# Substitutions in a nanobody designed against a NifB/NifX family protein

The target was a NifB/NifX family molybdenum-iron cluster-binding protein from Pseudomonadota.

Target sequence: MMSSPDAQQIHSLQLATGERLVAVATKGNVQIDQHFGHADDFKIYAVGSNGVRYIETRVVEHYCQGGYGDEDTWAIILRALADCSALFVARIGDGPRAKLTAAGIRPIDDYPFEAIEEAIAAWHQQVATA

Starting nanobody, numbered sequentially along the chain: QVQLQESGGGLVQAGGSLRLSCTTSGFTSDDYAISWFRQAPGEEREFVGAINVETGTTDYADSVEGRFTISRDNAKNTFYLQMNSLKTEDTAVYYCARKDIGYDEENPNYGKLVWGQGTQVTVSS

Structure prediction before any mutation:
């Protein structure tokens, strides 16, 4: 049963015990520098007690096209983020924030333009000690 | 071990109604989200709707808003997708999924999306 073609199960096989996935809106692998609606992809990181590590990049389409949120684009984005606990962005509007929250993905806009791995580690530490 | 089990799928005439159930077991968190997706043959899974059970925040796909409603059994083990005014384009396999979202190092399912097996809904004209 571990050979299921479900993309979710494939990504789960890459995680060590206690690690969780988070997504980052970034043009490079350095800073959290993208607005949610303009991201072309999300960089996926695993975080756990042993640190933060890059996993893969998941390609999406812009959520905000021509001033509108596109329903087909939302479905693509949600599928790309479905196994993530959090999404780090430089900025996010109230509509997408509510959508992510309903789907169980915590939108984090507290670390705009900060170094990705440092921000993820800082966030994880706050969650672990709260 | 955790499980989700969908039920209630079937054949229904356009304009009709159907209620799907998603029963969960083995989970340890009270802070989670339940989502419904659907997949038509040859297409990607499409988001239908979601509810964050702690905040009560809901979201629905535009194509189903006003027609579909997610609700919870008072016993709190079962979620429903009430589907009204069904259209032939609603034909798909419907999946429920759960994500525990409160941080808990001792919860092996924290932050992970767990899927059910799916239930077929067929809407005939």
């Amino acid at each position: 049963m571990m050979s299921s073609p479900d993309a979710q199960q494939i990504h789960s096989l890459q995680l060590a015990t206690g690690e969780r996935l988070v997504a980052v809106a970034t043009k490079g692998n350095v800073q959290i520098d993208q607005h949610f609606g303009h991201a072309d992809d999300f960089k996926i990181y695993a975080v756990g007690s042993n640190g933060v590590r890059y996993i893969e990049t998941r390609v999406v389409e812009h959520y905000c096209q021509g001033g509108y949120g596109d329903e087909d684009t939302w479905a693509i984005i949600l599928r790309a983020l479905a196994d993530c606990s959090a999404l780090f962005v430089a900025r996010i509007g109230d509509g997408p924030r509510a959508k992510l929250t309903a789907a169980g993905i915590r939108p984090i806009d507290d670390y705009p333009f900060e170094a990705i791995e440092e921000a993820i580690a800082a966030w994880h530490q706050q969650v672990a000690t709260a | 071990q955790v499980q989700l089990q969908e039920s209630g799928g079937g054949l229904v005439q356009a304009g009709g109604s159907l209620r799907l159930s998603c029963t969960t077991s083995g989970f340890t968190s009270d802070d989670y989200a339940i989502s419904w997706f659907r997949q038509a043959p040859g297409e990607e899974r499409e988001f239908v709707g979601a509810i964050n059970v702690e905040t009560g925040t809901t979201d629905y796909a535009d194509s189903v808003e006003g027609r579909f409603t997610i609700s919870r059994d008072n016993a709190k083990n079962t979620f429903y997708l009430q589907m009204n005014s069904l259209k032939t384009e609603d034909t798909a396999v419907y999946y429920c999924a759960r994500k525990d979202i409160g941080y808990d190092e001792e919860n092996p399912n924290y932050g992970k999306l767990v899927w059910g097996q799916g239930t077929q809904v067929t809407v005939s004209s």

All structures and effects on binding were computed rather than measured.

## CDR1 and CDR2 at the target helix around Ala102

In the first trial, binding after the CDR1 substitution S35T was predicted to be about the same as for the starting design. The binder's Ser35 only grazed target Ala103, and threonine did likewise. The added methyl group appeared to be tolerated without finding anything more to pack against, and the starting design remained the running best.

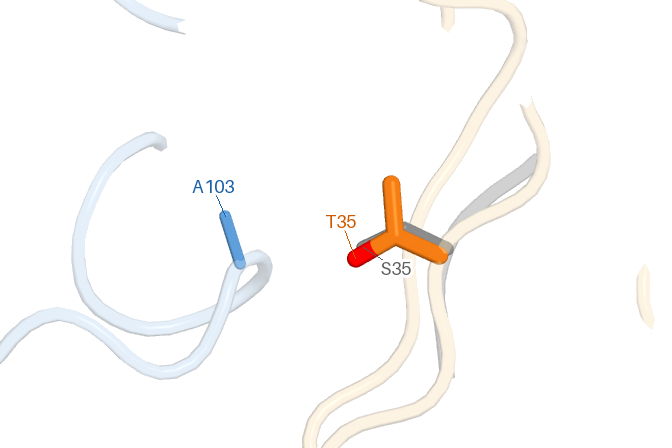
S35T beside target Ala103, with the old side chain in gray, the new one in orange and the target in blue. The close-ups each come from a single predicted structure, whose polar contacts are dashed; the discussion ignores those that don't recur across predictions.

When N52I was modeled in CDR2, the complex with the target was destabilized. The binder's Asn52 had formed a hydrogen bond to the backbone of target Thr101 while resting against Thr101 and Ala102. The isoleucine variant could not be placed reliably on the target, so its contacts were uncertain. A hydrocarbon side chain cannot replace the hydrogen bond of an amide, which plausibly accounted for the loss, and Asn52 was retained.

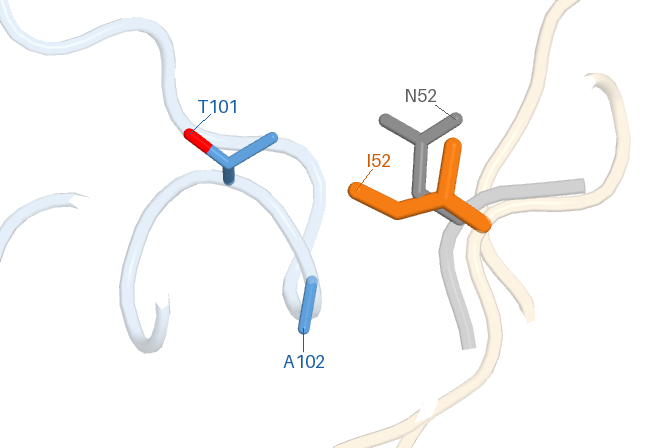
N52I near target Thr101 and Ala102, with the variant superimposed on the earlier design's pose.

Carrying T57I, also in CDR2, the binder was predicted to bind better than the running best. Thr57 had packed against target Ala102 alone, whereas isoleucine also reached Ala98 and Thr101. These target residues present small, methyl-bearing side chains along one face of a helix, a surface likely to suit a longer nonpolar partner. T57I was carried forward.

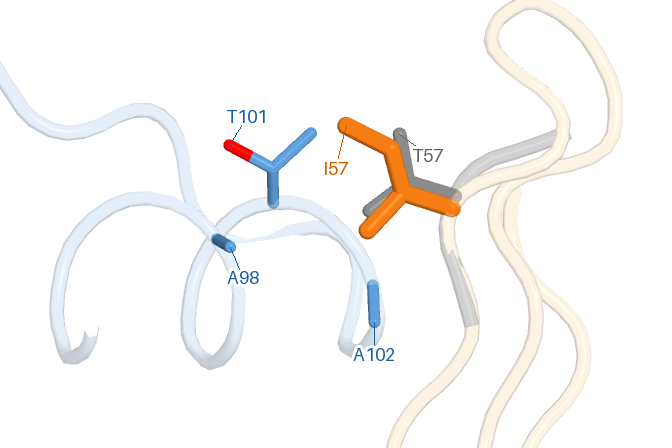
T57I with target Ala98, Thr101 and Ala102.

## CDR3 near target Arg20 and the C-terminal helix

The CDR3 substitution Y103T made the binder bind the target worse in the prediction. Tyr103 had lain against Val127 and Ala128 in the target's C-terminal helix, but threonine held no lasting contact. The binder also shifted, losing the hydrogen bond from its Asp59 to target Trp74 and those from the backbone of its Asn107 and Pro108 to target Arg20. Threonine was probably too short to span the gap that the aromatic ring had bridged, and the substitution was dropped.

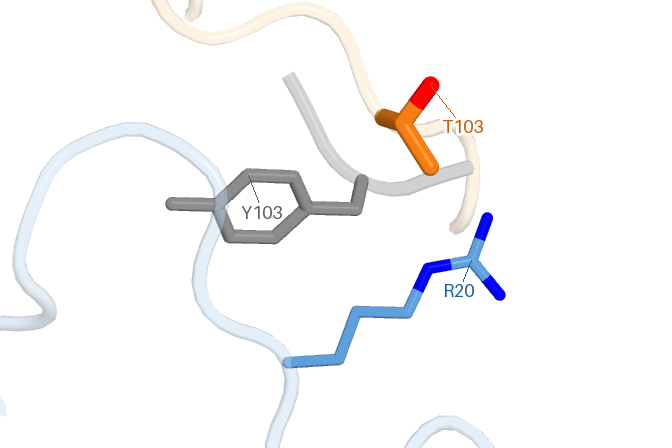
Y103T and target Arg20, with the earlier binder superimposed on the variant's pose.

Y110W was computed to be strongly unfavorable for binding. The binder's Tyr110 had packed against target Arg20 and hydrogen-bonded to it through its own backbone. Tryptophan kept no stable contact with the target, and the binder's Ile57 also lost its packing on target Ala102. Although both side chains are aromatic, the bulkier indole may have been unable to occupy the same space beside Arg20. The running best kept Tyr110.

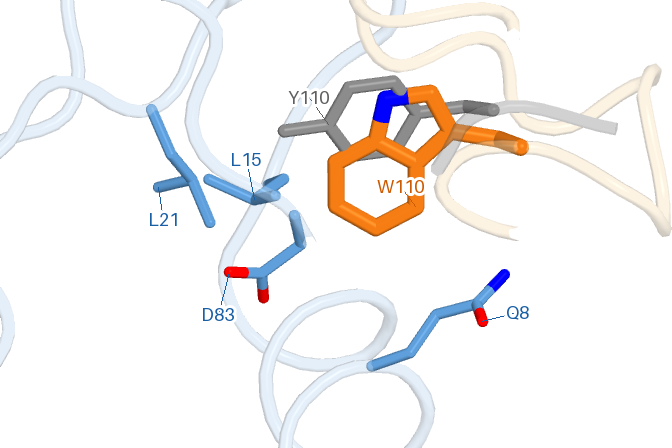
Y110W with target Gln8, Leu15, Leu21 and Asp83, the earlier binder being overlaid on the variant's pose.

## Residues around the target's alanine patches

As far as predicted binding went, A50M in CDR2 was detrimental. The binder's Ala50 had sat against target Ala102 and Ala103, whereas the methionine variant adopted a different pose in which residue 50 had no consistent partner. Close packing between alanines leaves little spare volume, so the longer side chain probably could not be accommodated. Ala50 was retained.

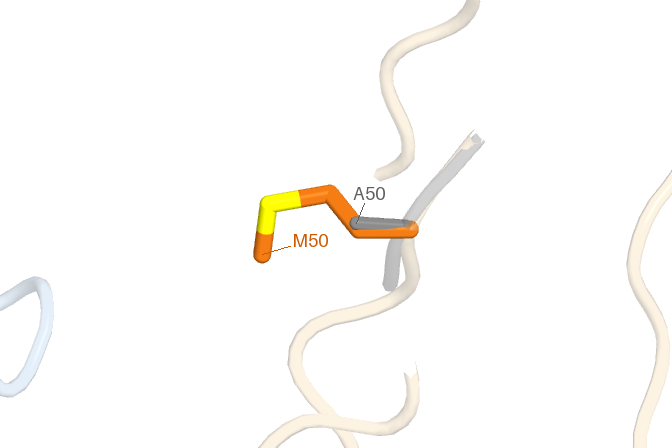
A50M with the earlier binder overlaid on the variant's pose and no target residue near enough to be drawn.

Binding after L113V in CDR3 was predicted to be weaker. Leu113 had packed against target Ala82, which the shorter valine only brushed. Nearby, the backbone of binder Pro108 lost its hydrogen bond to target Arg20, and that of binder Gly111 lost one to target Ser85. The binder's Lys112 no longer lay close to the like-charged Arg20, but any relief was evidently insufficient. Leucine's reach may have helped to seat this stretch of the loop, and it was kept.

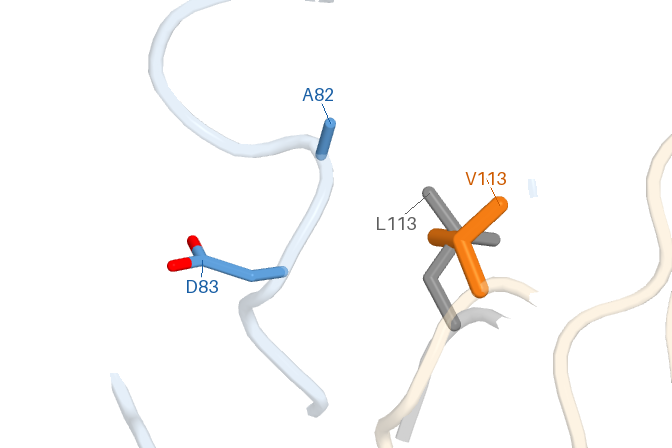
L113V with target Ala82 and Asp83.

When T55A was modeled in CDR2, the complex was stabilized. Residue 55 made only glancing contact with target Thr101, whether as threonine or as alanine, so the local contacts did not explain the gain. Elsewhere, the binder's framework residue Phe47 gained packing against target Trp74, which may have reflected a small adjustment in how the nanobody sat. T55A joined T57I in the running best.

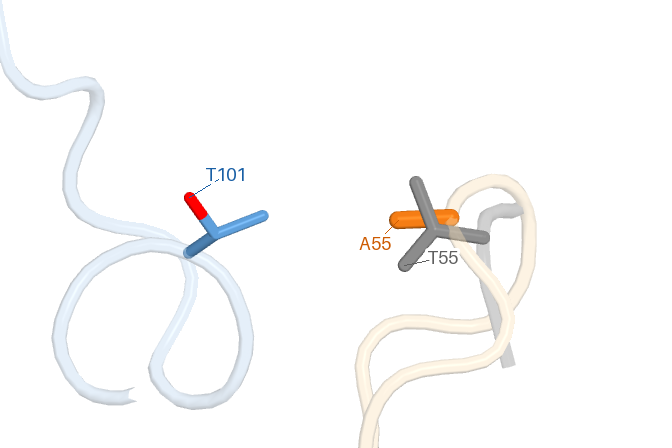
T55A beside target Thr101.

Carrying I34V in CDR1, the binder was expected to bind much like the running best. Neither isoleucine nor valine made persistent contact with the target, consistent with a conservative change away from the binding surface. The substitution was not carried forward.

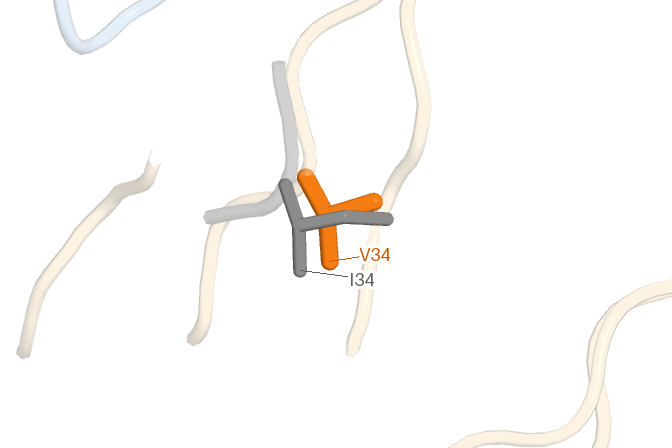
I34V, with no target residue close enough to be shown.

## Backbone hydrogen bonds at CDR3 and CDR2

In the prediction, the CDR3 substitution K99H made the binder bind the target far worse. The binder's Lys99 had hydrogen-bonded to the backbone of target Ala82 and Cys84, where a helix gives way to a loop, and had packed against target Gly104. No dependable pose emerged for the histidine variant. Backbone carbonyls at the end of a helix are good partners for an ammonium group, and the shorter, mostly uncharged histidine probably could not engage them in the same way. Lysine was retained.

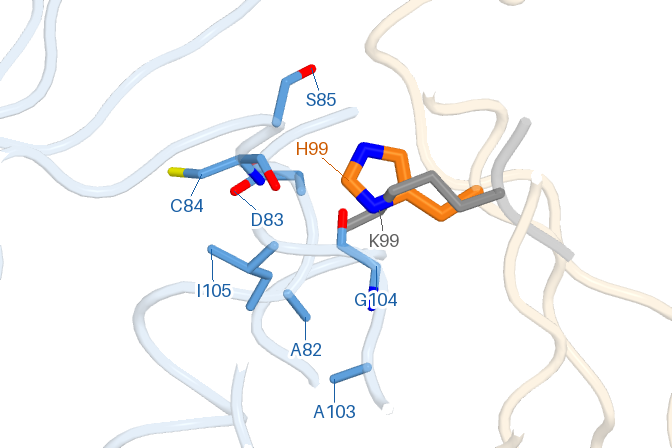
K99H with target Ala82 to Ser85 and Ala103 to Ile105.

P108E, further along CDR3, was computed to be roughly neutral for binding. Pro108 lay only at the fringe of target Arg20 in the running best, while Glu108 formed a hydrogen bond to that residue through its backbone. The binder's Ile101 also gained packing against target Arg106. These additions brought no clear benefit, perhaps because the loop gave up proline's rigidity and the new carboxylate formed no salt bridge. The running best was unchanged.

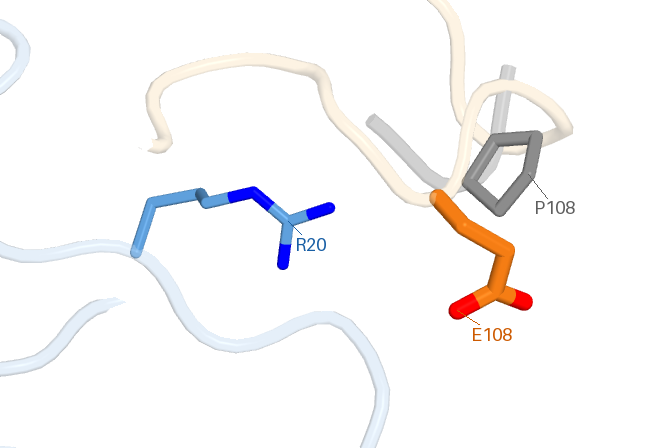
P108E beside target Arg20.

For modeled binding to the target, N52G in CDR2 was highly detrimental. In the running best, Asn52 hydrogen-bonded to the backbone of target Thr101, shared a main-chain hydrogen bond with target Ala102 and packed against both. Glycine maintained none of these contacts, and the binder took up a different pose. Together with N52I, this suggested that the site depended on a compact polar side chain, since neither nonpolar bulk nor removal of the side chain was tolerated. Asn52 again stayed.

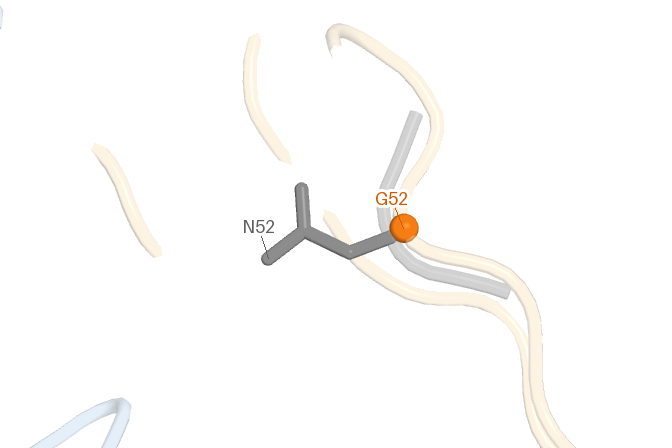
N52G with the earlier binder superimposed on the variant's pose and no target residue within drawing range.

Binding after K99Y in CDR3 was predicted to be far weaker. The substitution removed the lysine that linked the backbone of target Ala82 and Cys84 and rested on target Gly104, and the variant's position on the target was uncertain. Tyrosine is long and can donate a hydrogen bond, but it is rigid, broad and neutral. The results for both rings pointed to a need for a slender, positively charged side chain, and the binder kept Lys99.

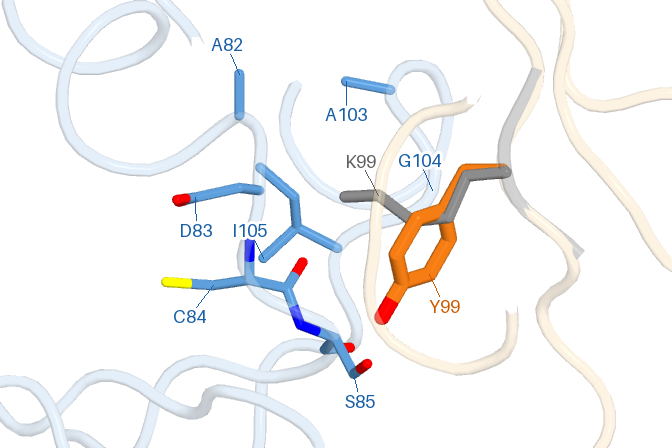
K99Y with target Ala82 to Ser85 and Ala103 to Ile105, the variant being overlaid on the earlier design's pose.

## Side chains facing target Ala82, Ala102 and Arg20

When L113K was modeled in CDR3, the complex was greatly destabilized. Leu113 had provided nonpolar packing against target Ala82, and the lysine variant yielded no trustworthy pose from which to read new contacts. Lysine has the length that valine lacked, but placing its charge against a nonpolar patch would probably be costly. The two variants implied that both reach and hydrophobicity mattered here, and Leu113 was retained.

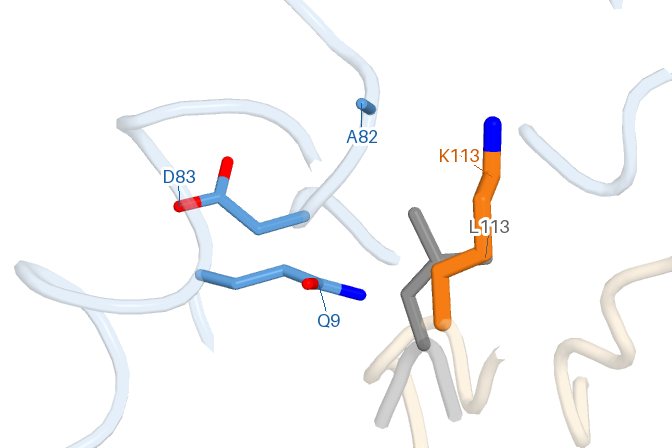
L113K with target Gln9, Ala82 and Asp83.

Carrying T58S in CDR2, the binder was predicted to bind about as well as the running best. Threonine and serine each only skimmed target Ala102, so the methyl group that distinguishes them seemed to contribute little. The binder's framework residue Arg45 gained packing against target Pro5 without an evident advantage. T58S was not adopted.

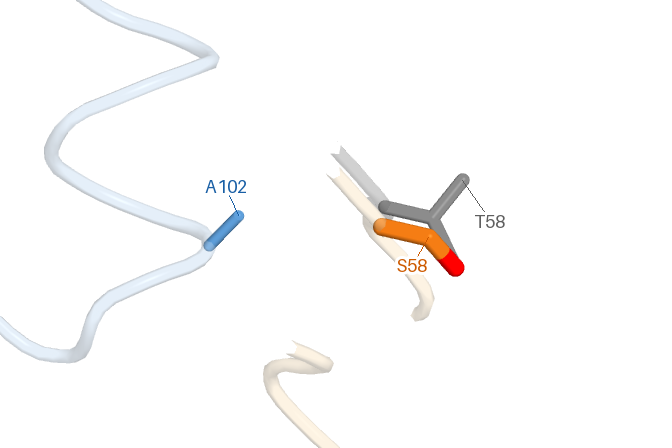
T58S beside target Ala102.

The reversion I57T in CDR2 made the binder's computed binding worse. Ile57 had covered target Ala98, Thr101 and Ala102, whereas threonine kept the two alanines but lost Thr101. Packing between binder Phe47 and target Trp74 also disappeared. The preference for isoleucine therefore held with Ala55 present, supporting the inference that fuller nonpolar coverage of this helix was useful. Ile57 remained in the running best.

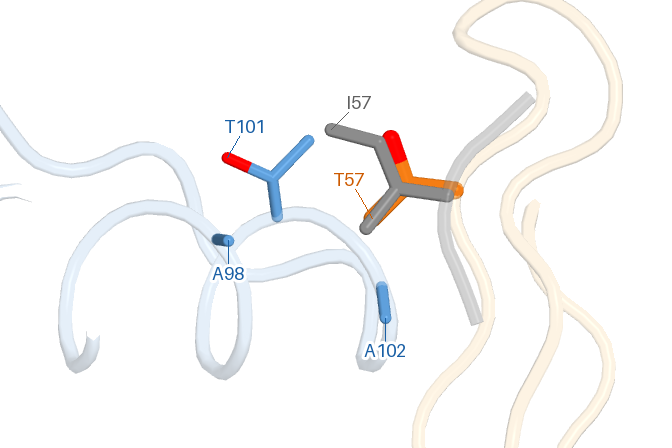
I57T with target Ala98, Thr101 and Ala102.

Y110D in CDR3 was predicted to be favorable for binding. Tyr110 had met target Arg20 through packing and a backbone hydrogen bond. Aspartate preserved the packing and exchanged that hydrogen bond for a salt bridge. The binder's Tyr103 also gave up target Ala128, while gaining packing against target Trp123 and a hydrogen bond to target His124. Read alongside Y110W, the result suggested that a small, complementary charge suited Arg20 better than aromatic bulk, although the new Tyr103 contacts may also have contributed. Y110D was carried forward.

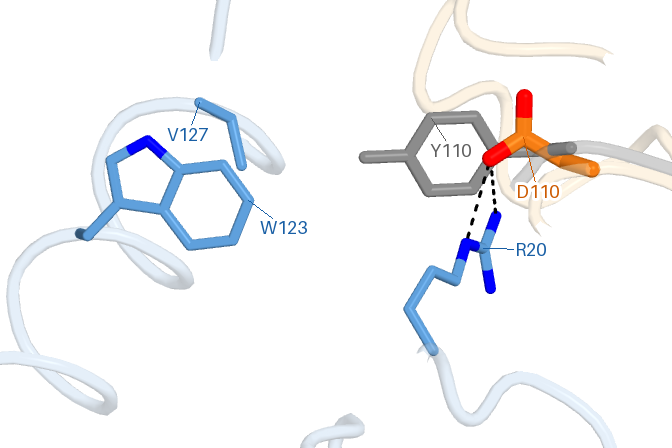
Y110D with target Arg20, Trp123 and Val127.

## The interface as a whole

The best design of the series carried T55A, T57I and Y110D. It was predicted to bind far better than the starting nanobody, and its interface was modeled with confidence.

Final sequence: QVQLQESGGGLVQAGGSLRLSCTTSGFTSDDYAISWFRQAPGEEREFVGAINVEAGITDYADSVEGRFTISRDNAKNTFYLQMNSLKTEDTAVYYCARKDIGYDEENPNDGKLVWGQGTQVTVSS

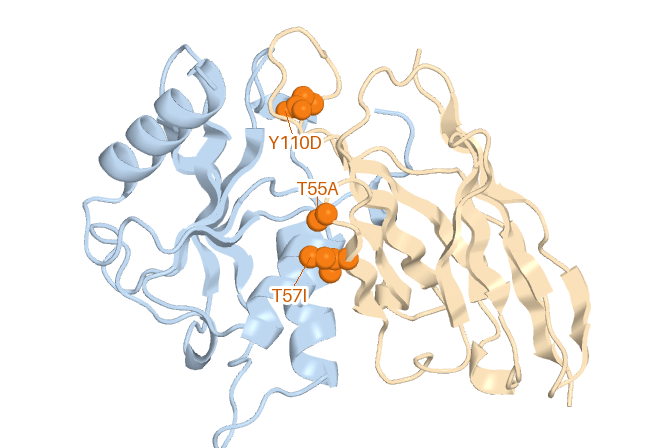
The whole final complex, with the target in pale blue, the binder in pale orange and the side chains that differ from the start as orange spheres.

In the final model, the binder's Phe37 and Phe47 packed against target Leu78. Binder Glu44 formed a salt bridge with target Arg79, and binder Asp59 formed another with the target's own Lys99. These binder positions were never varied, so their importance and preferences remained untested.

Along the target helix from Ala98 to Ala103, the predictions favored a close-fitting CDR2: a small alanine at position 50, asparagine at 52 to hydrogen-bond to the target backbone, and nonpolar isoleucine at 57. They also preferred alanine to threonine at 55, for reasons the contacts left unclear. In CDR3, they favored lysine at 99 to reach the backbone of target Ala82 and Cys84, tyrosine at 103 to reach the C-terminal helix, aspartate at 110 to pair with target Arg20, and leucine at 113 to cover target Ala82. The substitutions tried at binder positions 34, 35, 58 and 108 made little difference.

The predictions argued against a long side chain at binder position 50, isoleucine at 52, and shorter side chains at 57, 103 or 113. They argued most strongly against glycine at 52, a ring in place of lysine at 99, tryptophan at 110 and a positive charge at 113.